# A minibinder on the surface of YaaA

The surface this binder covers on YaaA, a peroxide stress protein from Galactobacillus timonensis, is made largely of loops and short stretches of helix. It mixes lysines and small polar side chains with a few hydrophobic ones.

Target sequence: MKIIISPAKKMKIEEDIDWETIPSFLPETRLLMGTINAMSSSDKKAMWNCSDAIAKHSEQLFNHMDLYGNRSPALFSYNGIQYQAMAPEAFTTTELAWLQDHLRILSGFYGVVRPLDGIVPYRLEMQAKLTIHGSDSLYHFWGRKLYEAVMDDNRILINLASKEYSDAITPWIDPQRGDRLINIVFGSLHNGKIVITSVHAKKARGKFVRWMAEEQIEDTEKLSQFHEDGYLYSPDHSSETTLVFLQQPDAVRCS

Starting binder, 64 residues: MTDEEFYEEIREVPIGDHRLAVAIMRRYKRAGLSRERLHEIIEEVGETDISYSEVAAMLDEVDS

In silico complex, binder last:
Amino acid sequence: MKIIISPAKKMKIEEDIDWETIPSFLPETRLLMGTINAMSSSDKKAMWNCSDAIAKHSEQLFNHMDLYGNRSPALFSYNGIQYQAMAPEAFTTTELAWLQDHLRILSGFYGVVRPLDGIVPYRLEMQAKLTIHGSDSLYHFWGRKLYEAVMDDNRILINLASKEYSDAITPWIDPQRGDRLINIVFGSLHNGKIVITSVHAKKARGKFVRWMAEEQIEDTEKLSQFHEDGYLYSPDHSSETTLVFLQQPDAVRCS
Amino acid sequence: MTDEEFYEEIREVPIGDHRLAVAIMRRYKRAGLSRERLHEIIEEVGETDISYSEVAAMLDEVDS
Repeated sequence: MKIIISPAKKMKIEEDIDWETIPSFLPETRLLMGTINAMSSSDKKAMWNCSDAIAKHSEQLFNHMDLYGNRSPALFSYNGIQYQAMAPEAFTTTELAWLQDHLRILSGFYGVVRPLDGIVPYRLEMQAKLTIHGSDSLYHFWGRKLYEAVMDDNRILINLASKEYSDAITPWIDPQRGDRLINIVFGSLHNGKIVITSVHAKKARGKFVRWMAEEQIEDTEKLSQFHEDGYLYSPDHSSETTLVFLQQPDAVRCS
Repeated sequence: MTDEEFYEEIREVPIGDHRLAVAIMRRYKRAGLSRERLHEIIEEVGETDISYSEVAAMLDEVDS
């Protein structure tokens, strides 16, 4: 059973915790780095789809990039809301070993990384538009490689990734091969409809990963036992492929 | 603390509810937040759930 999660746009350098393994797709990453470094500044800004300030910072990351120097473990390199809620610095050695075996972080630049893979700061979103030797998208560039890298002999994927990133995997899922993709949804009930907000969902995803590592969850039947931050499993909104967790249904937004 | 007020309000907008997002952005633009600052906060809230182009389109609607 593997768990897929999104990266974060915000990254930091971790100097105190060592990486242990090497990203599986460094040749592809080097090709992407070379392609990006050959682009004009205006084309890079369009590819990053960002403000001038972010484009300038990102261009400097790539100009000084050394894929083999000053690497940090991936789990400690991302600094978004999901990762802050996960609190990677609080994991025990046993929990980190479990995560290294079960957790897979998707990346437009690295493809997929394990928690303790050594990475450098970058900016490249999976939806970024660039041309890479006949590929017009990163989805086409990565193709089936990411699905094959995350799918194990158990053929069970727990999806905690955003749509942008899970779209690199979902086209390749085949139930006839015994593939099971289990989507984990965090929302609230508003007038009979499930409402999902990005900040709350990302916090819950981070806490869900932490909970799975703390409890050493290996059985998909145990996934419904999660109950942090007022989220409770909702059998009525769930299916074989989607587990829905609802936070307090009486939240009112009006005035 | 207009930035903090915007962050706390915009983070409660459902993913894909662009009309509500635009209404909130318009209110805070009128309250003095710059277009760039609105964009930065929305990007922090949405991260991989929304693109720069989607936010820019909503802000263009605010400015129209």

The structures here are models, and every effect on binding comes from calculation rather than experiment. Each variant is compared with the parent sequence, meaning the best design so far.

## Helix 3, the following loop and helix 1

Binder E43 forms salt bridges with target K9 and R123, while binder E47 pairs with target K202 and makes a backbone hydrogen bond to K9. What do E43K and E47F do together?

Result: The variant is a much poorer predicted binder, with no reliable placement on the target. Removing acids that face basic residues is a likely cause, though the mutations cannot be separated.

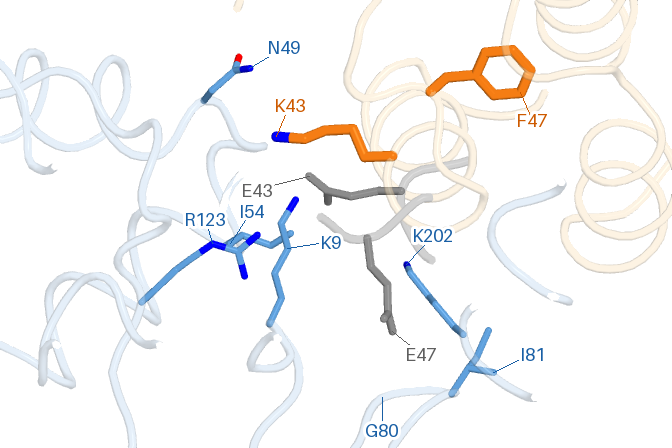
E43K and E47F near target K9, R123 and K202, with old side chains gray, new ones orange and target residues blue. In every panel, a dashed line is a polar contact in that particular model; the text goes by what most predictions agree on, which may be fewer bonds.

Binder L20 has no steady target contact, whereas T48 hydrogen-bonds to target S162 and rests against Y165. How does L20Y with T48K fare?

Result: This is a poorer predicted binder, and its pose is uncertain. Lysine may be too long for threonine's site, but L20Y could also disturb the binder's fold.

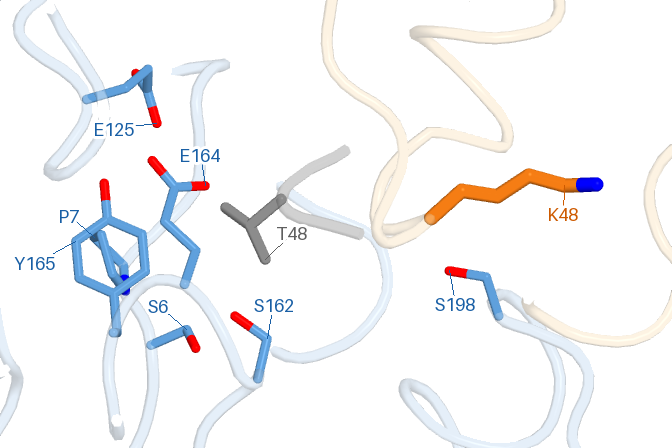
T48K, laid onto the parent's pose, near target S162 and Y165.

In helix 1, binder R11 lies against target V199, near the like-charged K203, and E12 hydrogen-bonds to target H200. What follows from R11Y and E12I?

Result: The pair gives a much poorer predicted binder that finds no dependable pose. Either mutation could be responsible.

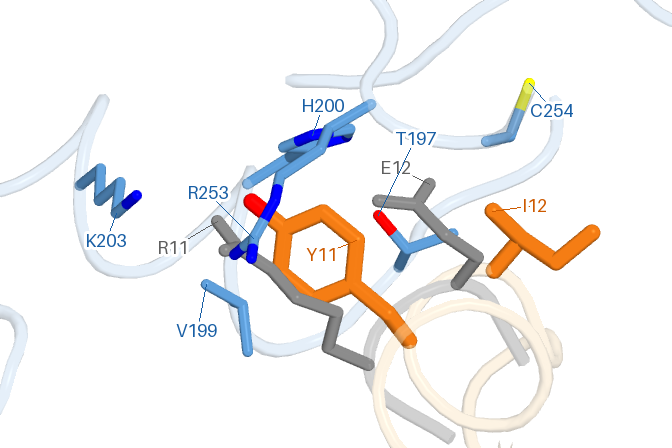
R11Y and E12I near target V199, H200 and K203.

What if E12M alone removes that hydrogen bond to target H200?

Result: Predicted binding is about the same, so the parent stays. Methionine lies against H200, and binder Y52 gains a hydrogen bond to the backbone of target W48. The glutamate's bond appears dispensable.

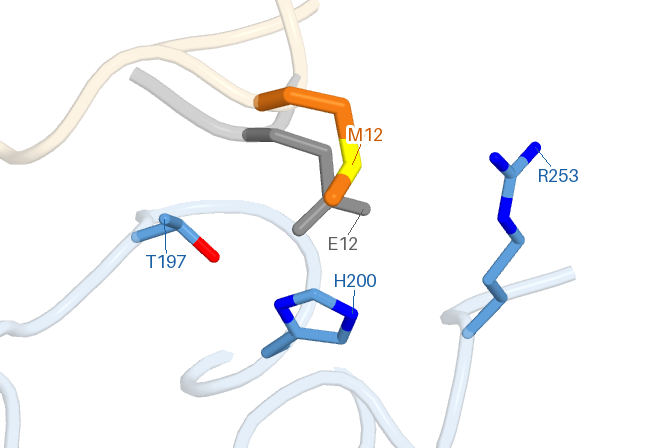
E12M beside target T197 and H200.

Binder E47 pairs with target K202, and Y52, in helix 4, leans on target N49. What happens with E47K and Y52F?

Result: A much poorer predicted binder emerges, without a trustworthy pose. Lysine facing K202 would be repelled, although the lost tyrosine hydroxyl may also matter.

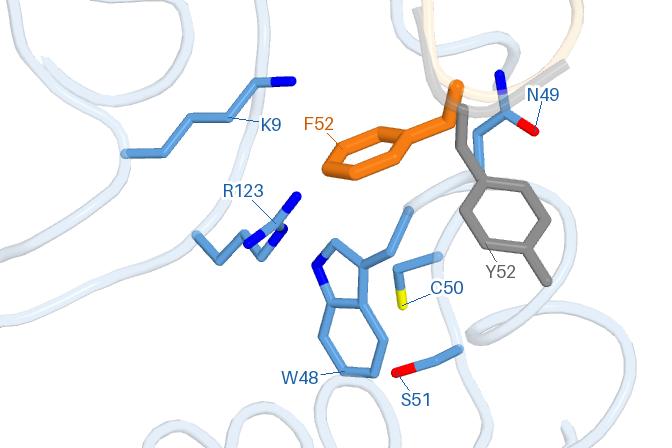
Y52F, laid onto the parent's pose, near target W48 and N49.

## The loop after helix 1

Binder I15 bonds backbone to backbone with target I196 and packs against I196, T197 and S198. What comes of I15V, together with E12Q at the contact with target H200?

Result: The variant is a comparable predicted binder and is not kept. Valine preserves isoleucine's contacts, probably because it is similarly branched, while glutamine only grazes target T197 and H200.

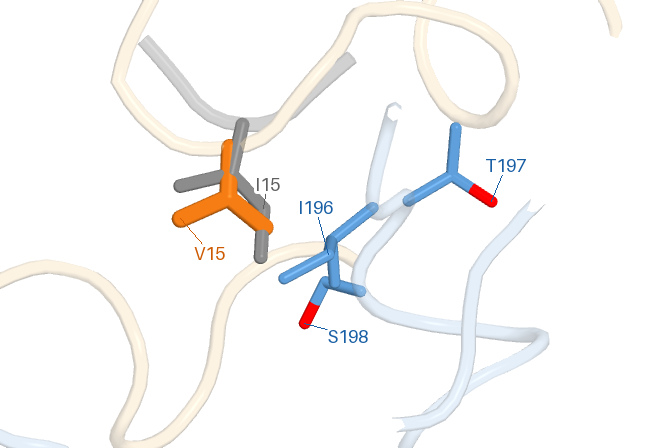
I15V against target I196, T197 and S198.

And if the same two binder positions receive E12N and I15M?

Result: Again predicted binding hardly moves, and the parent stands. Asparagine scarcely reaches the target. Methionine keeps the backbone bond and the packing on target I196 and S198, suggesting that several hydrophobic shapes fit here.

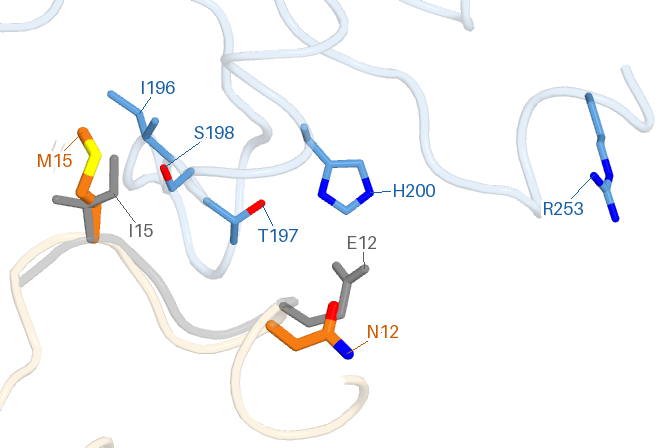
I15M and E12N near target I196, S198 and H200.

Binder P14 sits against target V195, and E47 engages target K9 and K202. What is the effect of P14T with E47D?

Result: This makes a much poorer predicted binder, with no settled pose. Aspartate keeps the charge but may fall short of K202, or losing proline may loosen the loop.

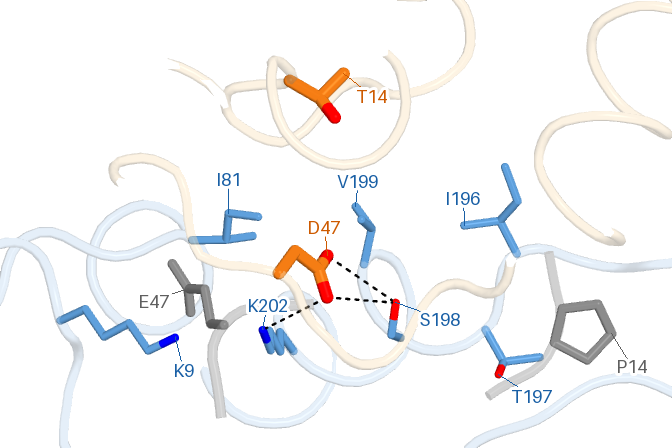
E47D and P14T, with target K9, S198 and K202.

## Around helices 3 and 4

Binder T48 contacts target S162 and Y165, and Y52 touches target N49. How do T48N and Y52H compare?

Result: The variant is a much better predicted binder and becomes the parent sequence. Binder N48 hydrogen-bonds to the backbone of target P7 and stays against Y165. Binder H52 packs on target W48, N49 and Q127, and hydrogen-bonds to E125 and the W48 backbone, while its own backbone bonds to N49 and Q127. A compact ring that can donate and accept hydrogen bonds plausibly suits this polar patch, but neither mutation is tested alone.

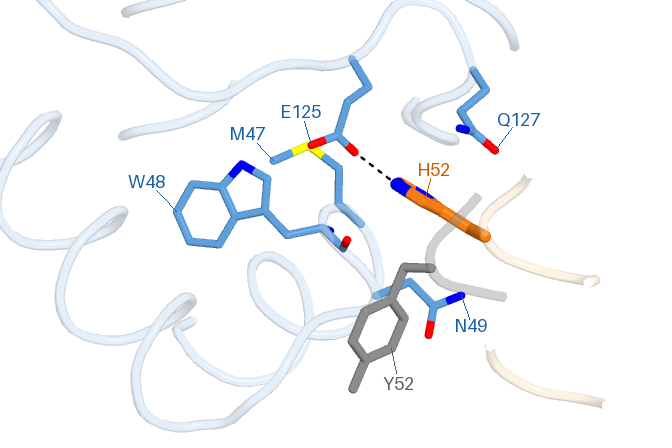
Y52H, with the old binder laid onto the new pose, among target W48, N49, E125 and Q127.

Binder I15 covers target I196 through S198, and E40 hydrogen-bonds to target S51. What about I15A with E40N?

Result: They yield a much poorer predicted binder. N40 keeps its bond, but A15 retains only the backbone link, and binder V45, G46 and D49 lose hydrogen bonds to target S198. Alanine's missing bulk is the likelier cause.

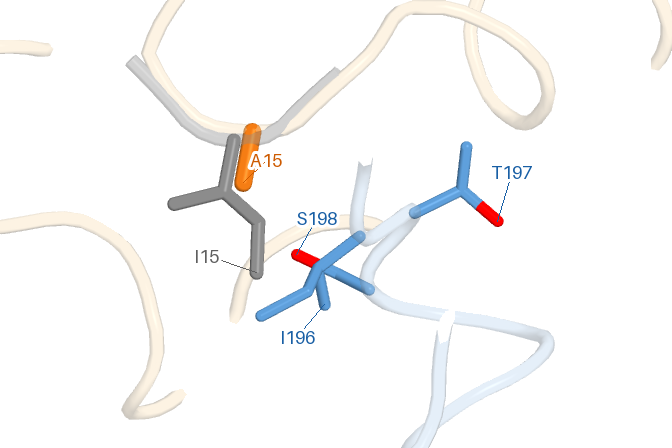
I15A beside target I196, T197 and S198.

Binder V45 touches target V199, and its backbone bonds to S198 and K202. What does V45F do?

Result: It is a poorer predicted binder. The backbone bonds at this position survive, but the V199 packing disappears, as do backbone bonds from binder E44 and G46. The ring seems too large to sit where valine does.

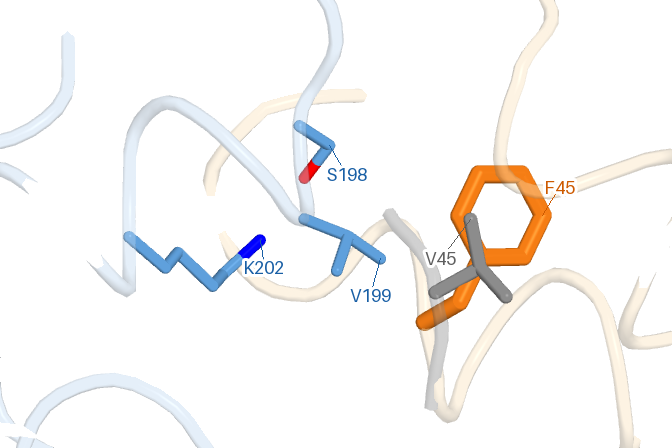
V45F near target S198, V199 and K202.

Binder E44 forms a salt bridge with target K10 and a backbone bond to K202. How does E44K fare?

Result: This single change makes a much poorer predicted binder. Lysine loses both interactions and merely brushes K202, consistent with K10 favoring an acidic partner.

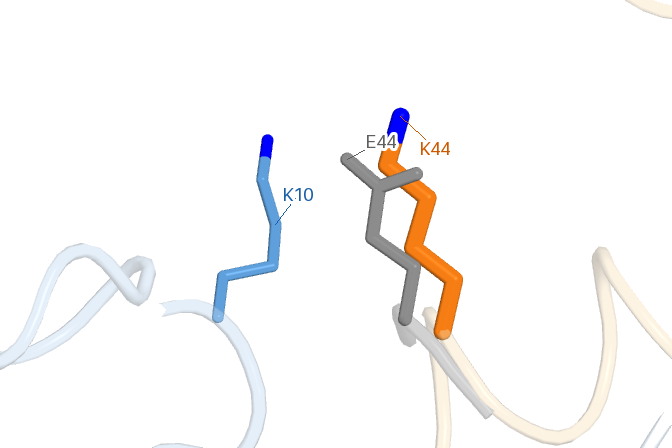
E44K and target K10.

Binder R11 rests on target V199, and E36 lies near the like-charged target D52. What do R11Y and E36M bring?

Result: The outcome is a much poorer predicted binder whose placement is unresolved. Both variants containing R11Y behave this way, which casts suspicion on it without isolating it.

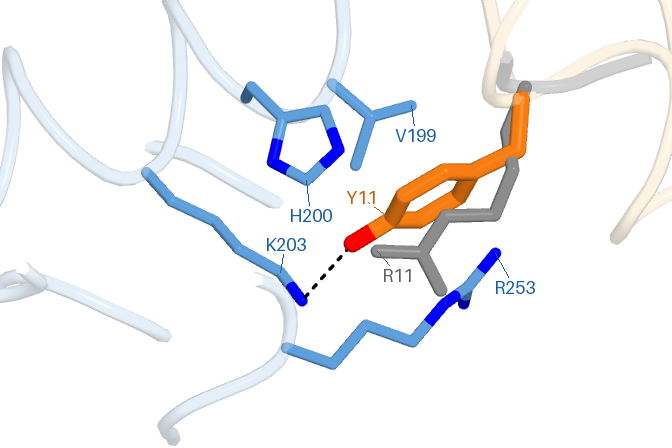
R11Y near target V199 and K203.

Binder Y7 grazes target I81 and V199, while I15 packs along target I196 through S198. What happens with Y7H and I15V?

Result: The variant is a poorer predicted binder. H7 makes no steady contact, and binder N48 loses its bond to target P7. Valine again keeps isoleucine's contacts, so Y7H is the more probable cause.

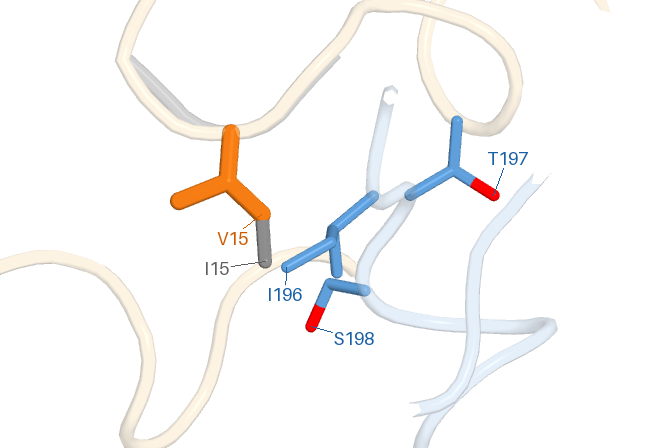
I15V alongside target I196, T197 and S198.

Binder A56, in helix 4, only just reaches target N49. What does A56N change?

Result: It gives a better predicted binder and is carried forward. The longer, polar side chain hydrogen-bonds to N49, which apparently outweighs some contacts lost by binder E47 and H52.

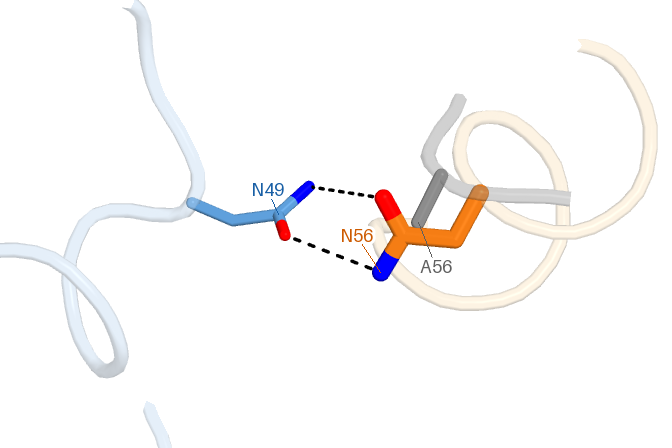
A56N and target N49.

Binder E44 still lies against target K10 in a salt bridge. What about E44R?

Result: Arginine makes a poorer predicted binder. It only skims target I81 and K202, and although binder N48 gains contacts, the bridge is gone. Both basic replacements thus point to a preference for negative charge.

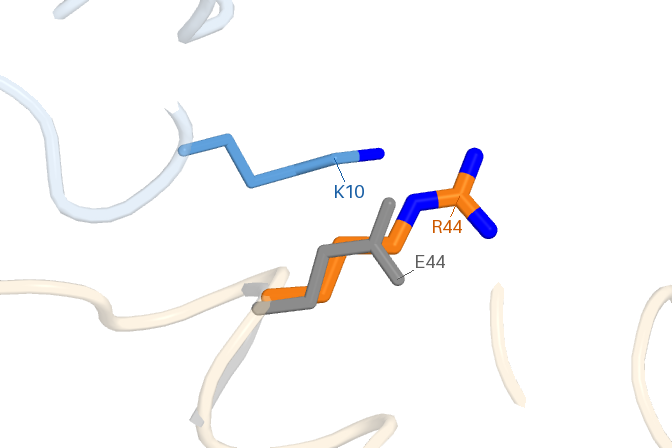
E44R and target K10.

Binder E12 bonds to target H200. Binder E36 packs on target S51 and hydrogen-bonds to the backbone of D52, despite their like charges. How do E12R and E36R fare?

Result: Together they produce a poorer predicted binder. Both hydrogen bonds vanish, and no salt bridge to D52 forms. Added positive charge may suit this lysine-bearing surface badly, but the two effects are not separated.

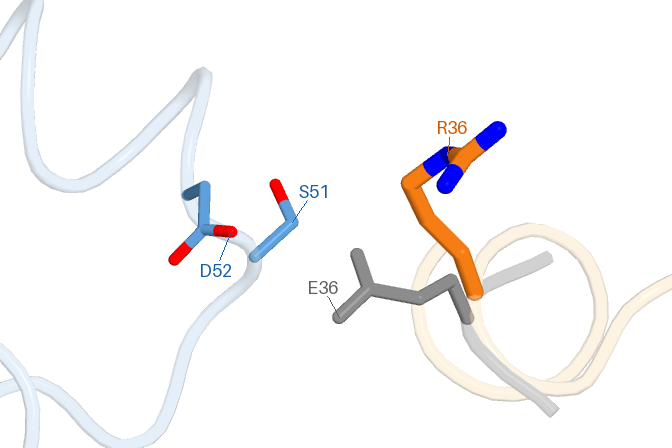
E36R near target S51 and D52.

Binder G46 makes a backbone bond to target S198, and I50 lightly touches target Q127. What follows from G46L and I50V?

Result: The variant is a better predicted binder and becomes the parent sequence. L46 loses the bond and makes little contact, but V50 gains a backbone bond to Q127, and binder E47 gains one to target K202. Leucine may steady helix 3, or valine may let the loop settle; the contacts do not decide between them.

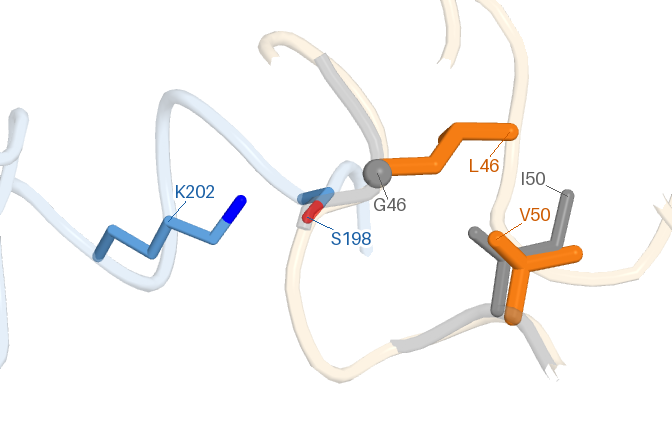
G46L and I50V, with target S198 and K202.

## The whole interface

The best design carries G46L, T48N, I50V, Y52H and A56N. It is a much better predicted binder than the start, with a confidently modelled interface.

Final sequence: MTDEEFYEEIREVPIGDHRLAVAIMRRYKRAGLSRERLHEIIEEVLENDVSHSEVNAMLDEVDS

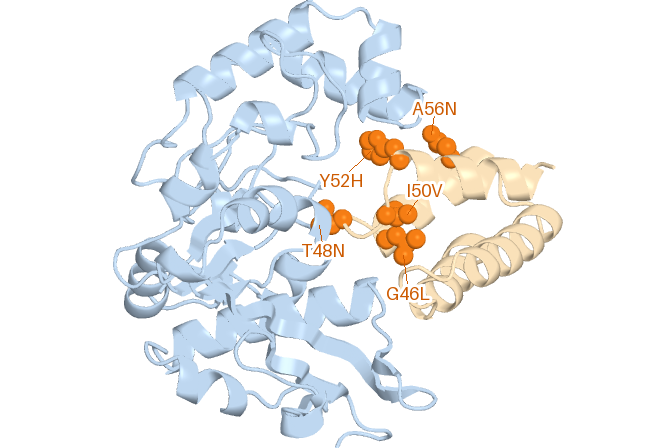
The final complex, with the target pale blue, the binder pale orange and the changed side chains as orange spheres.

The predictions favor acids at binder positions 43, 44 and 47, facing target K9, K10 and K202, with the cleanest evidence at 44. They favor a hydrophobic side chain larger than alanine at 15, along target I196 through S198, and valine over phenylalanine at 45. Polar hydrogen-bonding residues suit the rest: asparagine at 48 by target S162 and Y165, histidine at 52 by target E125 and Q127, and asparagine at 56 by target N49. Leucine at 46 and valine at 50 are favored as a pair.

Binder position 12 tolerates methionine, glutamine or asparagine, while Y7, R11 and P14 are safer left alone, although none is tested singly. Above all, the predictions argue against positive charge opposite the target's lysines.